# Reviewing a minibinder against S-adenosylmethionine tRNA ribosyltransferase

A tryptophan lies toward one end of this site on bacterial S-adenosylmethionine tRNA ribosyltransferase, offering a broad aromatic face on a surface otherwise rich in charged side chains. The binder is a helical miniprotein of 68 residues. All structures and outcomes here come from computation, and none from experiment.

Target sequence: MGTLEDMVIAACVLEMARERGPGKTLCPSEVARRLDPEDWEPLMPRVRLAAAKLAAERKVRVTQQGVEVDPLLVSGPFRIGVVAAE

Starting binder: MIDFDKYTFEETKEILKTMARLAKILGSRRLRDITIGEMEAFMKYLEDNGRDEEAEIINTLLWDLINQ

Predicted complex (target, then binder):
């Protein structure tokens, strides 16, 4: 049930991170509001989880205060971006 | 909506905090959503101008507004 919807959420996270561009970030609320502008708040936990899974797969970079973090281990706001090329 | 080039960081921050407070007082979901969007836009503006520490301050305000 949630797997297919979660794949769509993850695709949106990736798409929006790519739209933002290298070296730049976006907030999880931006993804939720894109997916359902009229009722986005219930999506927030699922968006944050999708970002965490993508980060574990090294497909996005999740940061807090500019430092890459594991979003499953931190509290507070975090940002999502494309994986930077070294 | 807010012209970020016209105001200082502190002025813009106070405008956003005032908007958030008014949204709560009025019970206005529309004003709250507008305020969230302006915070997101300001964070991107700050990041695009190399003002990352200030962007993180606004991110904290956004977090508080969403989780109030």
């Amino acid at each position: 049930m949630g797997t297919l919807e979660d794949m769509v959420i993850a695709a949106c996270v990736l798409e929006m991170a790519r739209e933002r561009g290298p070296g730049k970030t976006l907030c999880p609320s931006e993804v939720a509001r894109r997916l359902d502008p009229e009722d986005w708040e219930p999506l927030m936990p699922r968006v944050r989880l999708a970002a965490a899974k993508l980060a574990a797969e090294r497909k996005v970079r999740v940061t807090q205060q500019g430092v890459e973090v594991d979003p499953l281990l931190v509290s507070g706001p975090f940002r999502i971006g494309v994986v930077a090329a070294e | 909506m807010i012209d970020f080039d016209k105001y200082t960081f502190e002025e813009t921050k106070e405008i956003l905090k005032t908007m958030a407070r008014l949204a709560k007082i009025l019970g206005s979901r529309r004003l709250r959503d507008i305020t969230i969007g302006e915070m997101e836009a300001f964070m991107k503006y700050l990041e695009d101008n190399g003002r990352d520490e200030e962007a993180e301050i606004i991110n904290t305000l956004l977090w508080d507004l969403i989780n109030q």

The binder's second helix runs from the target's W40 past R33 and E30 to R20 and K24. Its third helix meets the target's C27, Q65 and P77, and also reaches W40. Each step changes the working design, meaning the best so far, and all changes are in the binder.

## The tryptophan and the proline loop

Step 1 is I36A/G37Q. The binder's I36 rests against the target's R33 and W40, while G37 only grazes R33. The modelled interaction gets much weaker, and no reliable complex emerges. Alanine may give up useful nonpolar contact, or glutamine may crowd the arginine; the pair does not separate these possibilities.

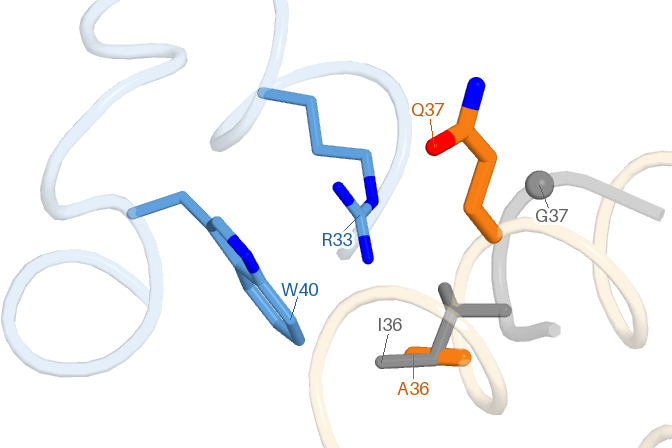
I36A/G37Q beside the target's R33 and W40, with old side chains in gray, new ones in orange and target residues in blue. These views use one predicted model apiece and draw its polar contacts as dashes; a bond that most other predictions lack is treated as absent in the text.

Step 2, N59S, shortens a third-helix residue that leans on the target's P77. It is predicted to strengthen binding and joins the working design. Serine only brushes the target's P77 and R79, but the binder's A55 gains a backbone hydrogen bond to R79. The smaller side chain may let the helix settle closer.

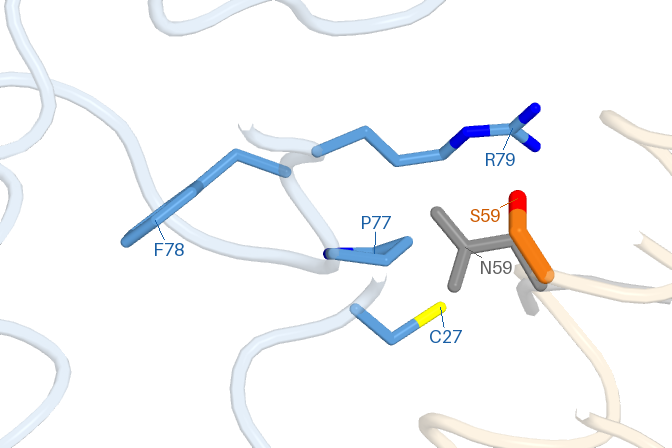
N59S with the target's C27, P77, F78 and R79.

## Along the second helix

Step 3 combines D33Y/E40Q/D48W. The binder's D33 hydrogen-bonds to the target's W40, and D48 forms salt bridges with the target's R20 and K24. The binder's E40 pairs with the target's R33 and hydrogen-bonds to its S29 and the backbone of its E30. The variant is a far poorer predicted binder, with no dependable placement. Removing acids from a basic surface is a plausible cause, though the added aromatic bulk could also matter.

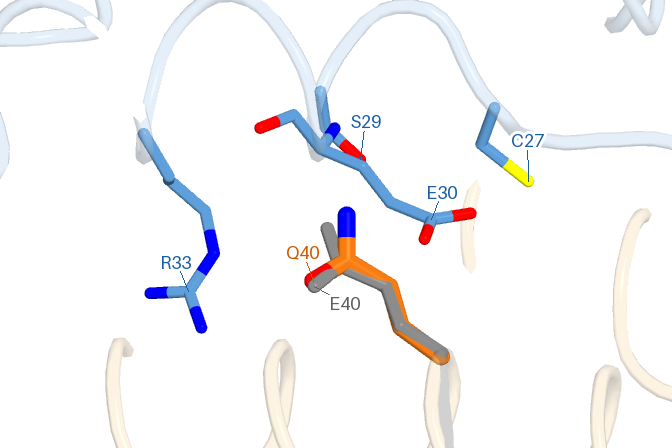
E40Q overlaid on the earlier pose, near the target's C27, S29, E30 and R33.

In step 4, D33Q/E47D, the binder's D33 again starts with its bond to the target's W40. The binder's E47 bridges to the target's R20 and R79, lies against K24 and T25, and hydrogen-bonds to both the side chain and backbone of T25. The result is inferior by the score. The new glutamine adds contact with the target's R33 and W40, and aspartate keeps the polar bonds but loses the packing on K24 and T25. Backbone hydrogen bonds from the binder's K44 and A55 also disappear. The shorter acid may shift the helix, although neither change is isolated.

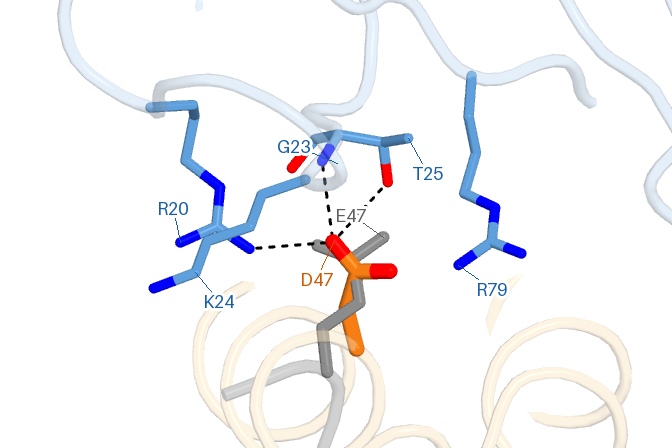
E47D among the target's R20, G23, K24, T25 and R79.

Step 5, I36E/E40I, exchanges the chemistry of neighbouring helical turns: the binder's I36 covers the target's R33 and W40, and the binder's E40 bonds to the target's S29, E30 and R33. This is predicted to weaken binding sharply, leaving the pose uncertain. The swap probably mismatches both spots, putting charge against an aromatic ring and hydrocarbon against hydrogen-bonding groups.

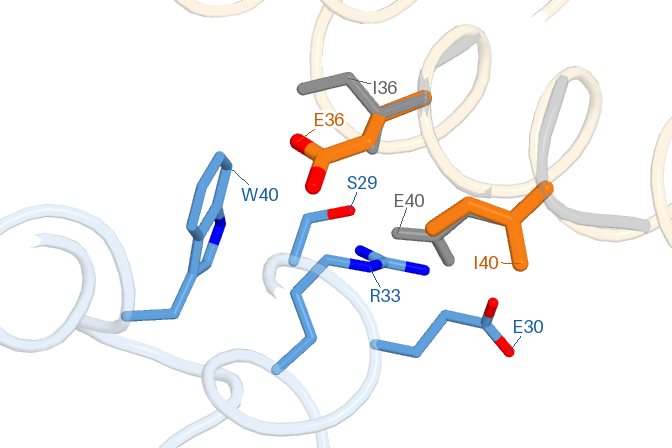
I36E/E40I placed on the earlier pose, with the target's S29, E30, R33 and W40.

Step 6 is E40Q/E47L/E56P. The first two glutamates hold the polar networks around the target's R33 and T25, while the binder's E56 contacts the target's Q65 and forms a salt bridge with R79. The variant is greatly inferior by the score and cannot be placed with confidence. Both the lost charges and a proline within the third helix are likely liabilities.

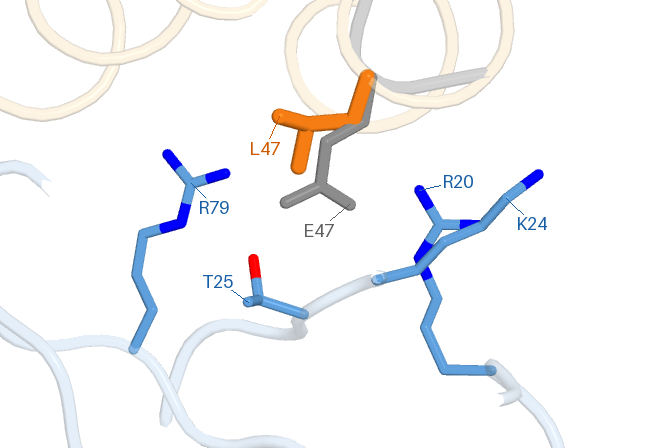
E47L superimposed on the earlier pose, beside the target's R20, K24, T25 and R79.

Step 7 makes E40K alone, reversing the charge that faces the target's S29, E30 and R33. The modelled interaction becomes far weaker, without a settled pose. Lysine might seem suited to the target's acidic E30, but it cannot accept hydrogen bonds and would repel R33. Those roles apparently outweigh the glutamate's proximity to a like charge.

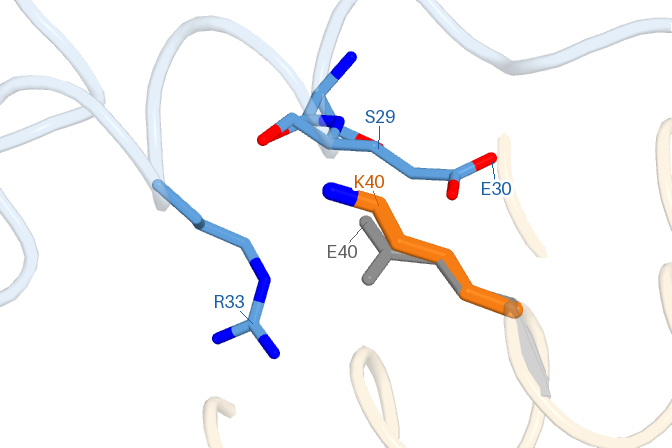
E40K laid onto the earlier pose, facing the target's S29, E30 and R33.

Step 8 brings T12V/E47Y/W63F. The binder's T12 has no lasting target contact, E47 sits between the target's R20, T25 and R79, and W63 lies on the target's R48, G76 and P77. This is a much poorer predicted binder, and its docking is unresolved. Tyrosine probably fits the acid's place badly, though the other changes cannot be cleared.

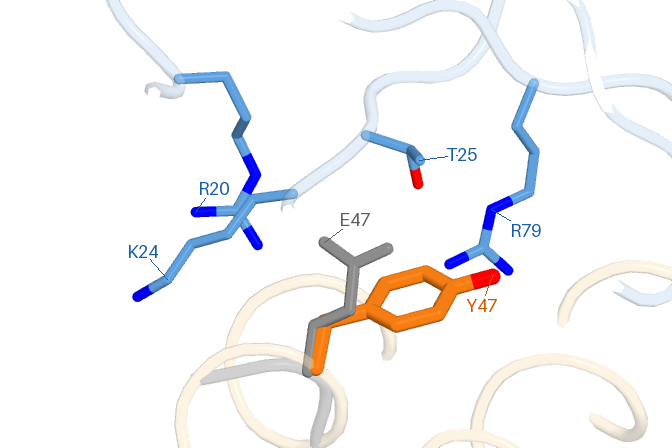
E47Y overlaid on the earlier pose, with the target's R20, K24, T25 and R79.

Step 9, G37K, adds a side chain where the binder just skims the target's R33. It is predicted to weaken binding greatly, and no trustworthy pose results. As with glutamine in step 1, a long side chain may lack room here, and lysine also brings positive charge toward the arginine.

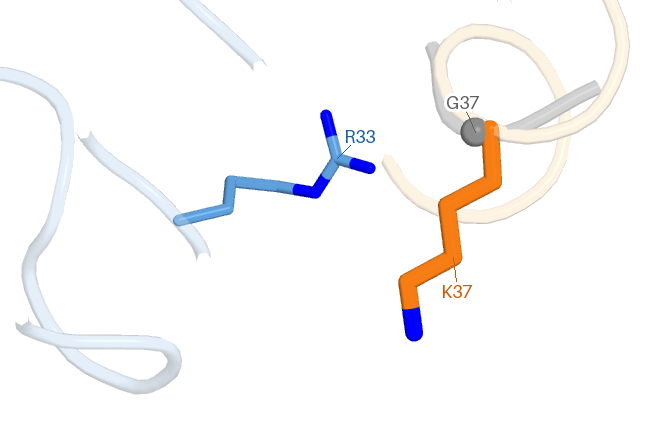
G37K next to the target's R33.

Step 10, E40N/E47M/D48Y, replaces the binder acids that pair with the target's R33, R20, R79 and K24. The modelled interaction gets far weaker, with no convincing arrangement of the chains. None of the replacements can form a salt bridge, which probably accounts for much of the loss.

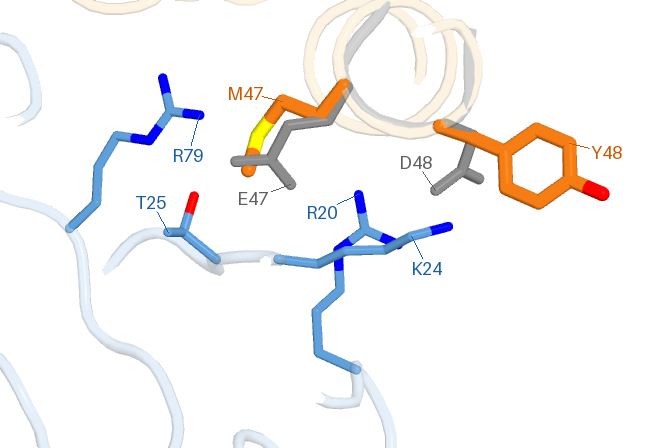
E47M/D48Y placed on the earlier pose, near the target's R20, K24, T25 and R79.

Step 11 is the single change E47I, at the glutamate that bonds to the target's R20, T25 and R79. It is far inferior by the score and yields no reliable pose. Isoleucine offers packing but no polar group, suggesting that filling this space is not enough.

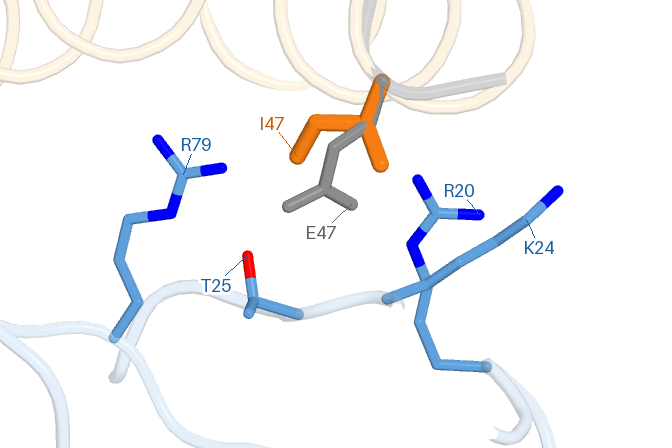
E47I superimposed on the earlier pose, among the target's R20, K24, T25 and R79.

## Around the target's R79 and the binder's core helices

Step 12 combines M43A/D52E/A55M. The binder's M43 touches the target's C27 and R79, A55 bonds to R79 through its backbone, and D52 has no steady partner on the target. The variant is a better predicted binder, and all three changes carry forward.

M55 now packs against the target's R79, which A43 scarcely reaches. The binder's S59 gains a hydrogen bond to R79, while its K44 and D48 add packing on the target's E30 and K24 respectively. The binder's E47 and E56 lose their salt bridges to R79, and E56 loses its bond to the backbone of the target's Q65. Moving the methionine may give the arginine a better seat, but the gain belongs to the set.

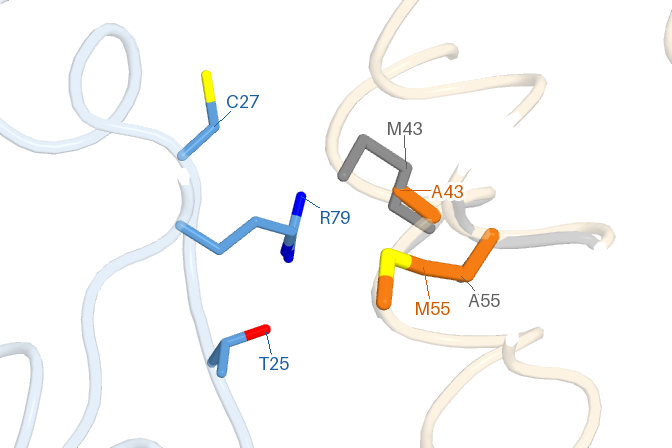
M43A/A55M with the target's T25, C27 and R79.

Step 13, F42Y, adds a hydroxyl to a second-helix residue with no persistent target contact. Predicted binding is essentially unchanged, so the working design keeps phenylalanine. Tyrosine likewise stays off the target.

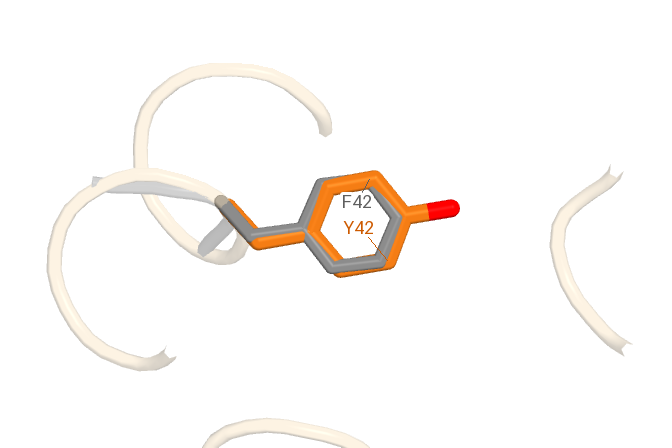
F42Y, with no target residue near enough to draw.

Step 14 is M55F/I66V, at binder residues resting on the target's R79 and W40 respectively. The modelled interaction gets much weaker. Both contacts survive and valine also touches the target's S29, but the binder's S59 loses its hydrogen bond to R79. A rigid ring may displace the arginine, or valine may cover the tryptophan less well; the contacts do not fully explain so large a drop.

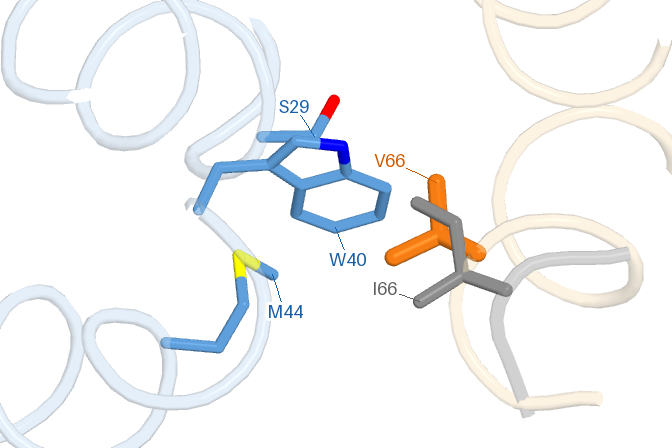
I66V near the target's S29, W40 and M44.

## The R20–T25 stretch

Step 15, E47A, trims the glutamate that still pairs with the target's R20, packs against K24 and bonds to T25. It is predicted to weaken binding severely, and the pose becomes unreliable. Alanine is unlikely to clash, so the loss points to the missing glutamate interactions themselves.

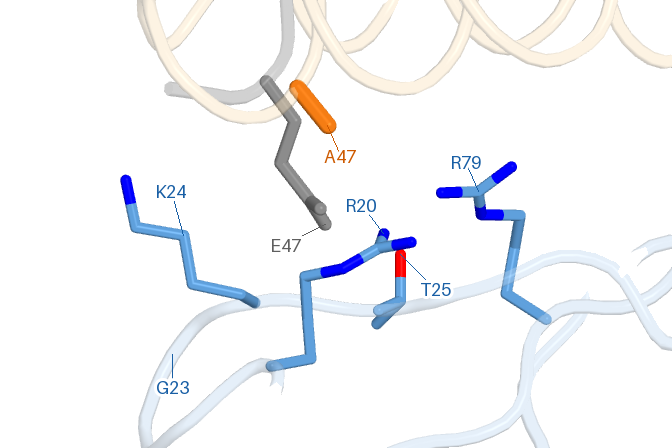
E47A with the target's R20, G23, K24, T25 and R79.

Step 16 is G37A/A43Q/D48N. The binder's G37 and A43 lightly touch the target's R33 and R79 respectively, and D48 bridges to R20 and K24. The variant is far inferior by the score. A37 still grazes R33 and Q43 gains a hydrogen bond to R79, but N48 keeps only a hydrogen bond to R20. The binder's I36 comes off the target's R33, and its E40 and K44 lose hydrogen bonds involving backbone. Lost charge pairing and added bulk may together loosen the second helix.

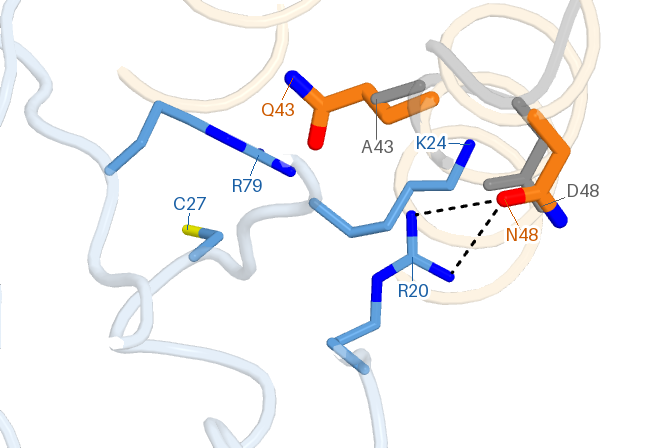
D48N/A43Q beside the target's R20, K24, C27 and R79.

Step 17, E47K/D48M, alters the adjacent binder acids facing the target's R20, K24 and T25. It gives a much poorer predicted binder with no credible pose. The likely reason is that a basic patch loses its acidic partners and meets a lysine instead.

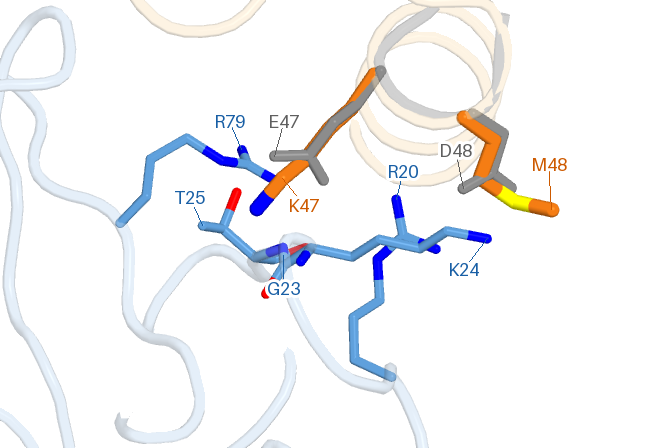
E47K/D48M laid onto the earlier pose, with the target's R20, G23, K24, T25 and R79.

## The outer surface and the Q65 edge

Step 18 makes M19R/R30E, in the binder's first and second helices, where neither residue steadily touches the target. The pair is superior by the score and enters the working design. Neither new side chain makes steady contact, and the binder's D33 loses its hydrogen bond to the target's W40. The contacts do not explain the gain; an effect on the binder's fold or charge distribution is possible.

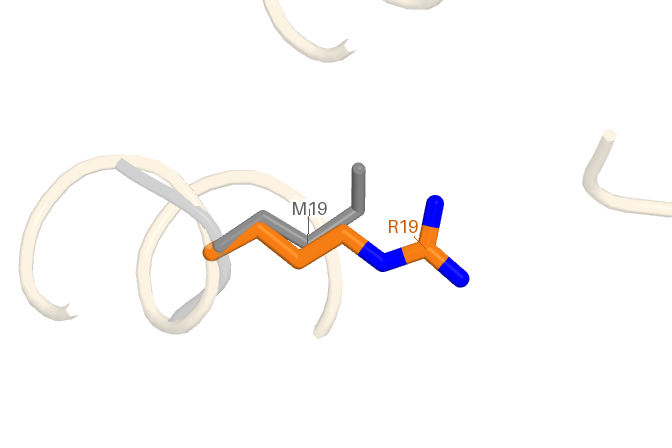
M19R, with no target residue close enough to show.

Step 19, E56R, reverses the charge of a binder residue lying against the target's Q65. The modelled interaction gets much weaker. Arginine keeps that contact, so packing offers no explanation, but repulsion from the target's nearby R79 might.

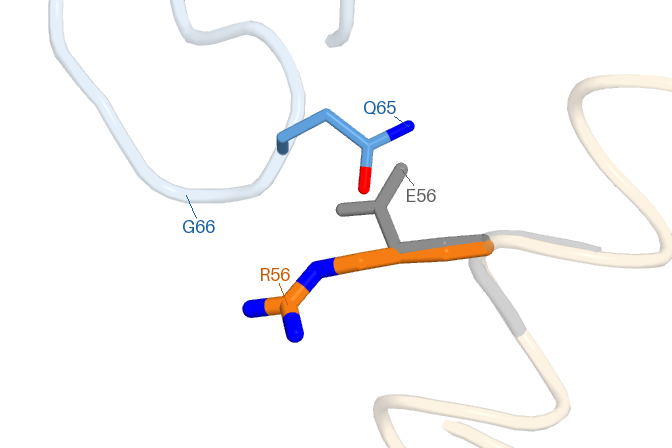
E56R beside the target's Q65 and G66.

## The whole interface

The best design is the one from step 18, carrying M19R/R30E/M43A/D52E/A55M/N59S. It is a far better predicted binder than the start, with a confidently modelled interface.

Final binder: MIDFDKYTFEETKEILKTRARLAKILGSRELRDITIGEMEAFAKYLEDNGREEEMEIISTLLWDLINQ

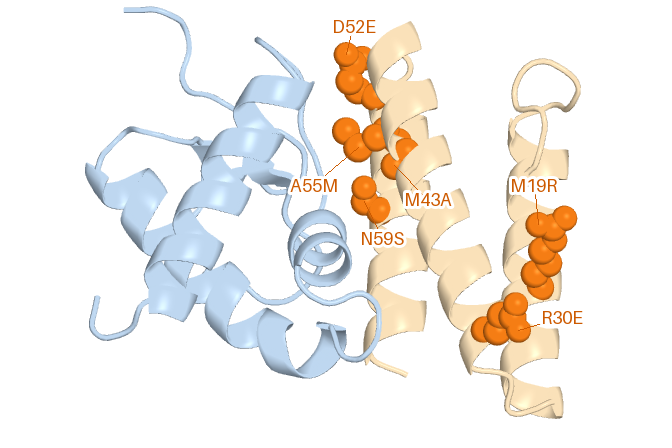
The final complex, with the target in pale blue, the binder in pale orange and side chains that differ from the start as orange spheres.

The predictions favor an acidic face on the binder's second helix. Glutamate at position 40 serves the target's S29, E30 backbone and R33, and glutamate at 47 serves R20 and T25. Single changes support both, making them the clearest requirements. Aspartate at 48, facing the target's R20 and K24, also looks valuable, though it is only changed in combination.

Around these acids, the favored design has isoleucines at binder positions 36 and 66 on the target's W40, and glycine at 37. It meets the target's R79 with a small serine at 59 and a flexible methionine at 55, the latter arriving together with alanine at 43. The binder's L62 and W63 cover the target's C27 and G76–P77, though their individual worth is not established.

The predictions argue against positive charge at binder positions 37, 40, 47 and 56, against long side chains at 37, and against trading the central acids for nonpolar residues.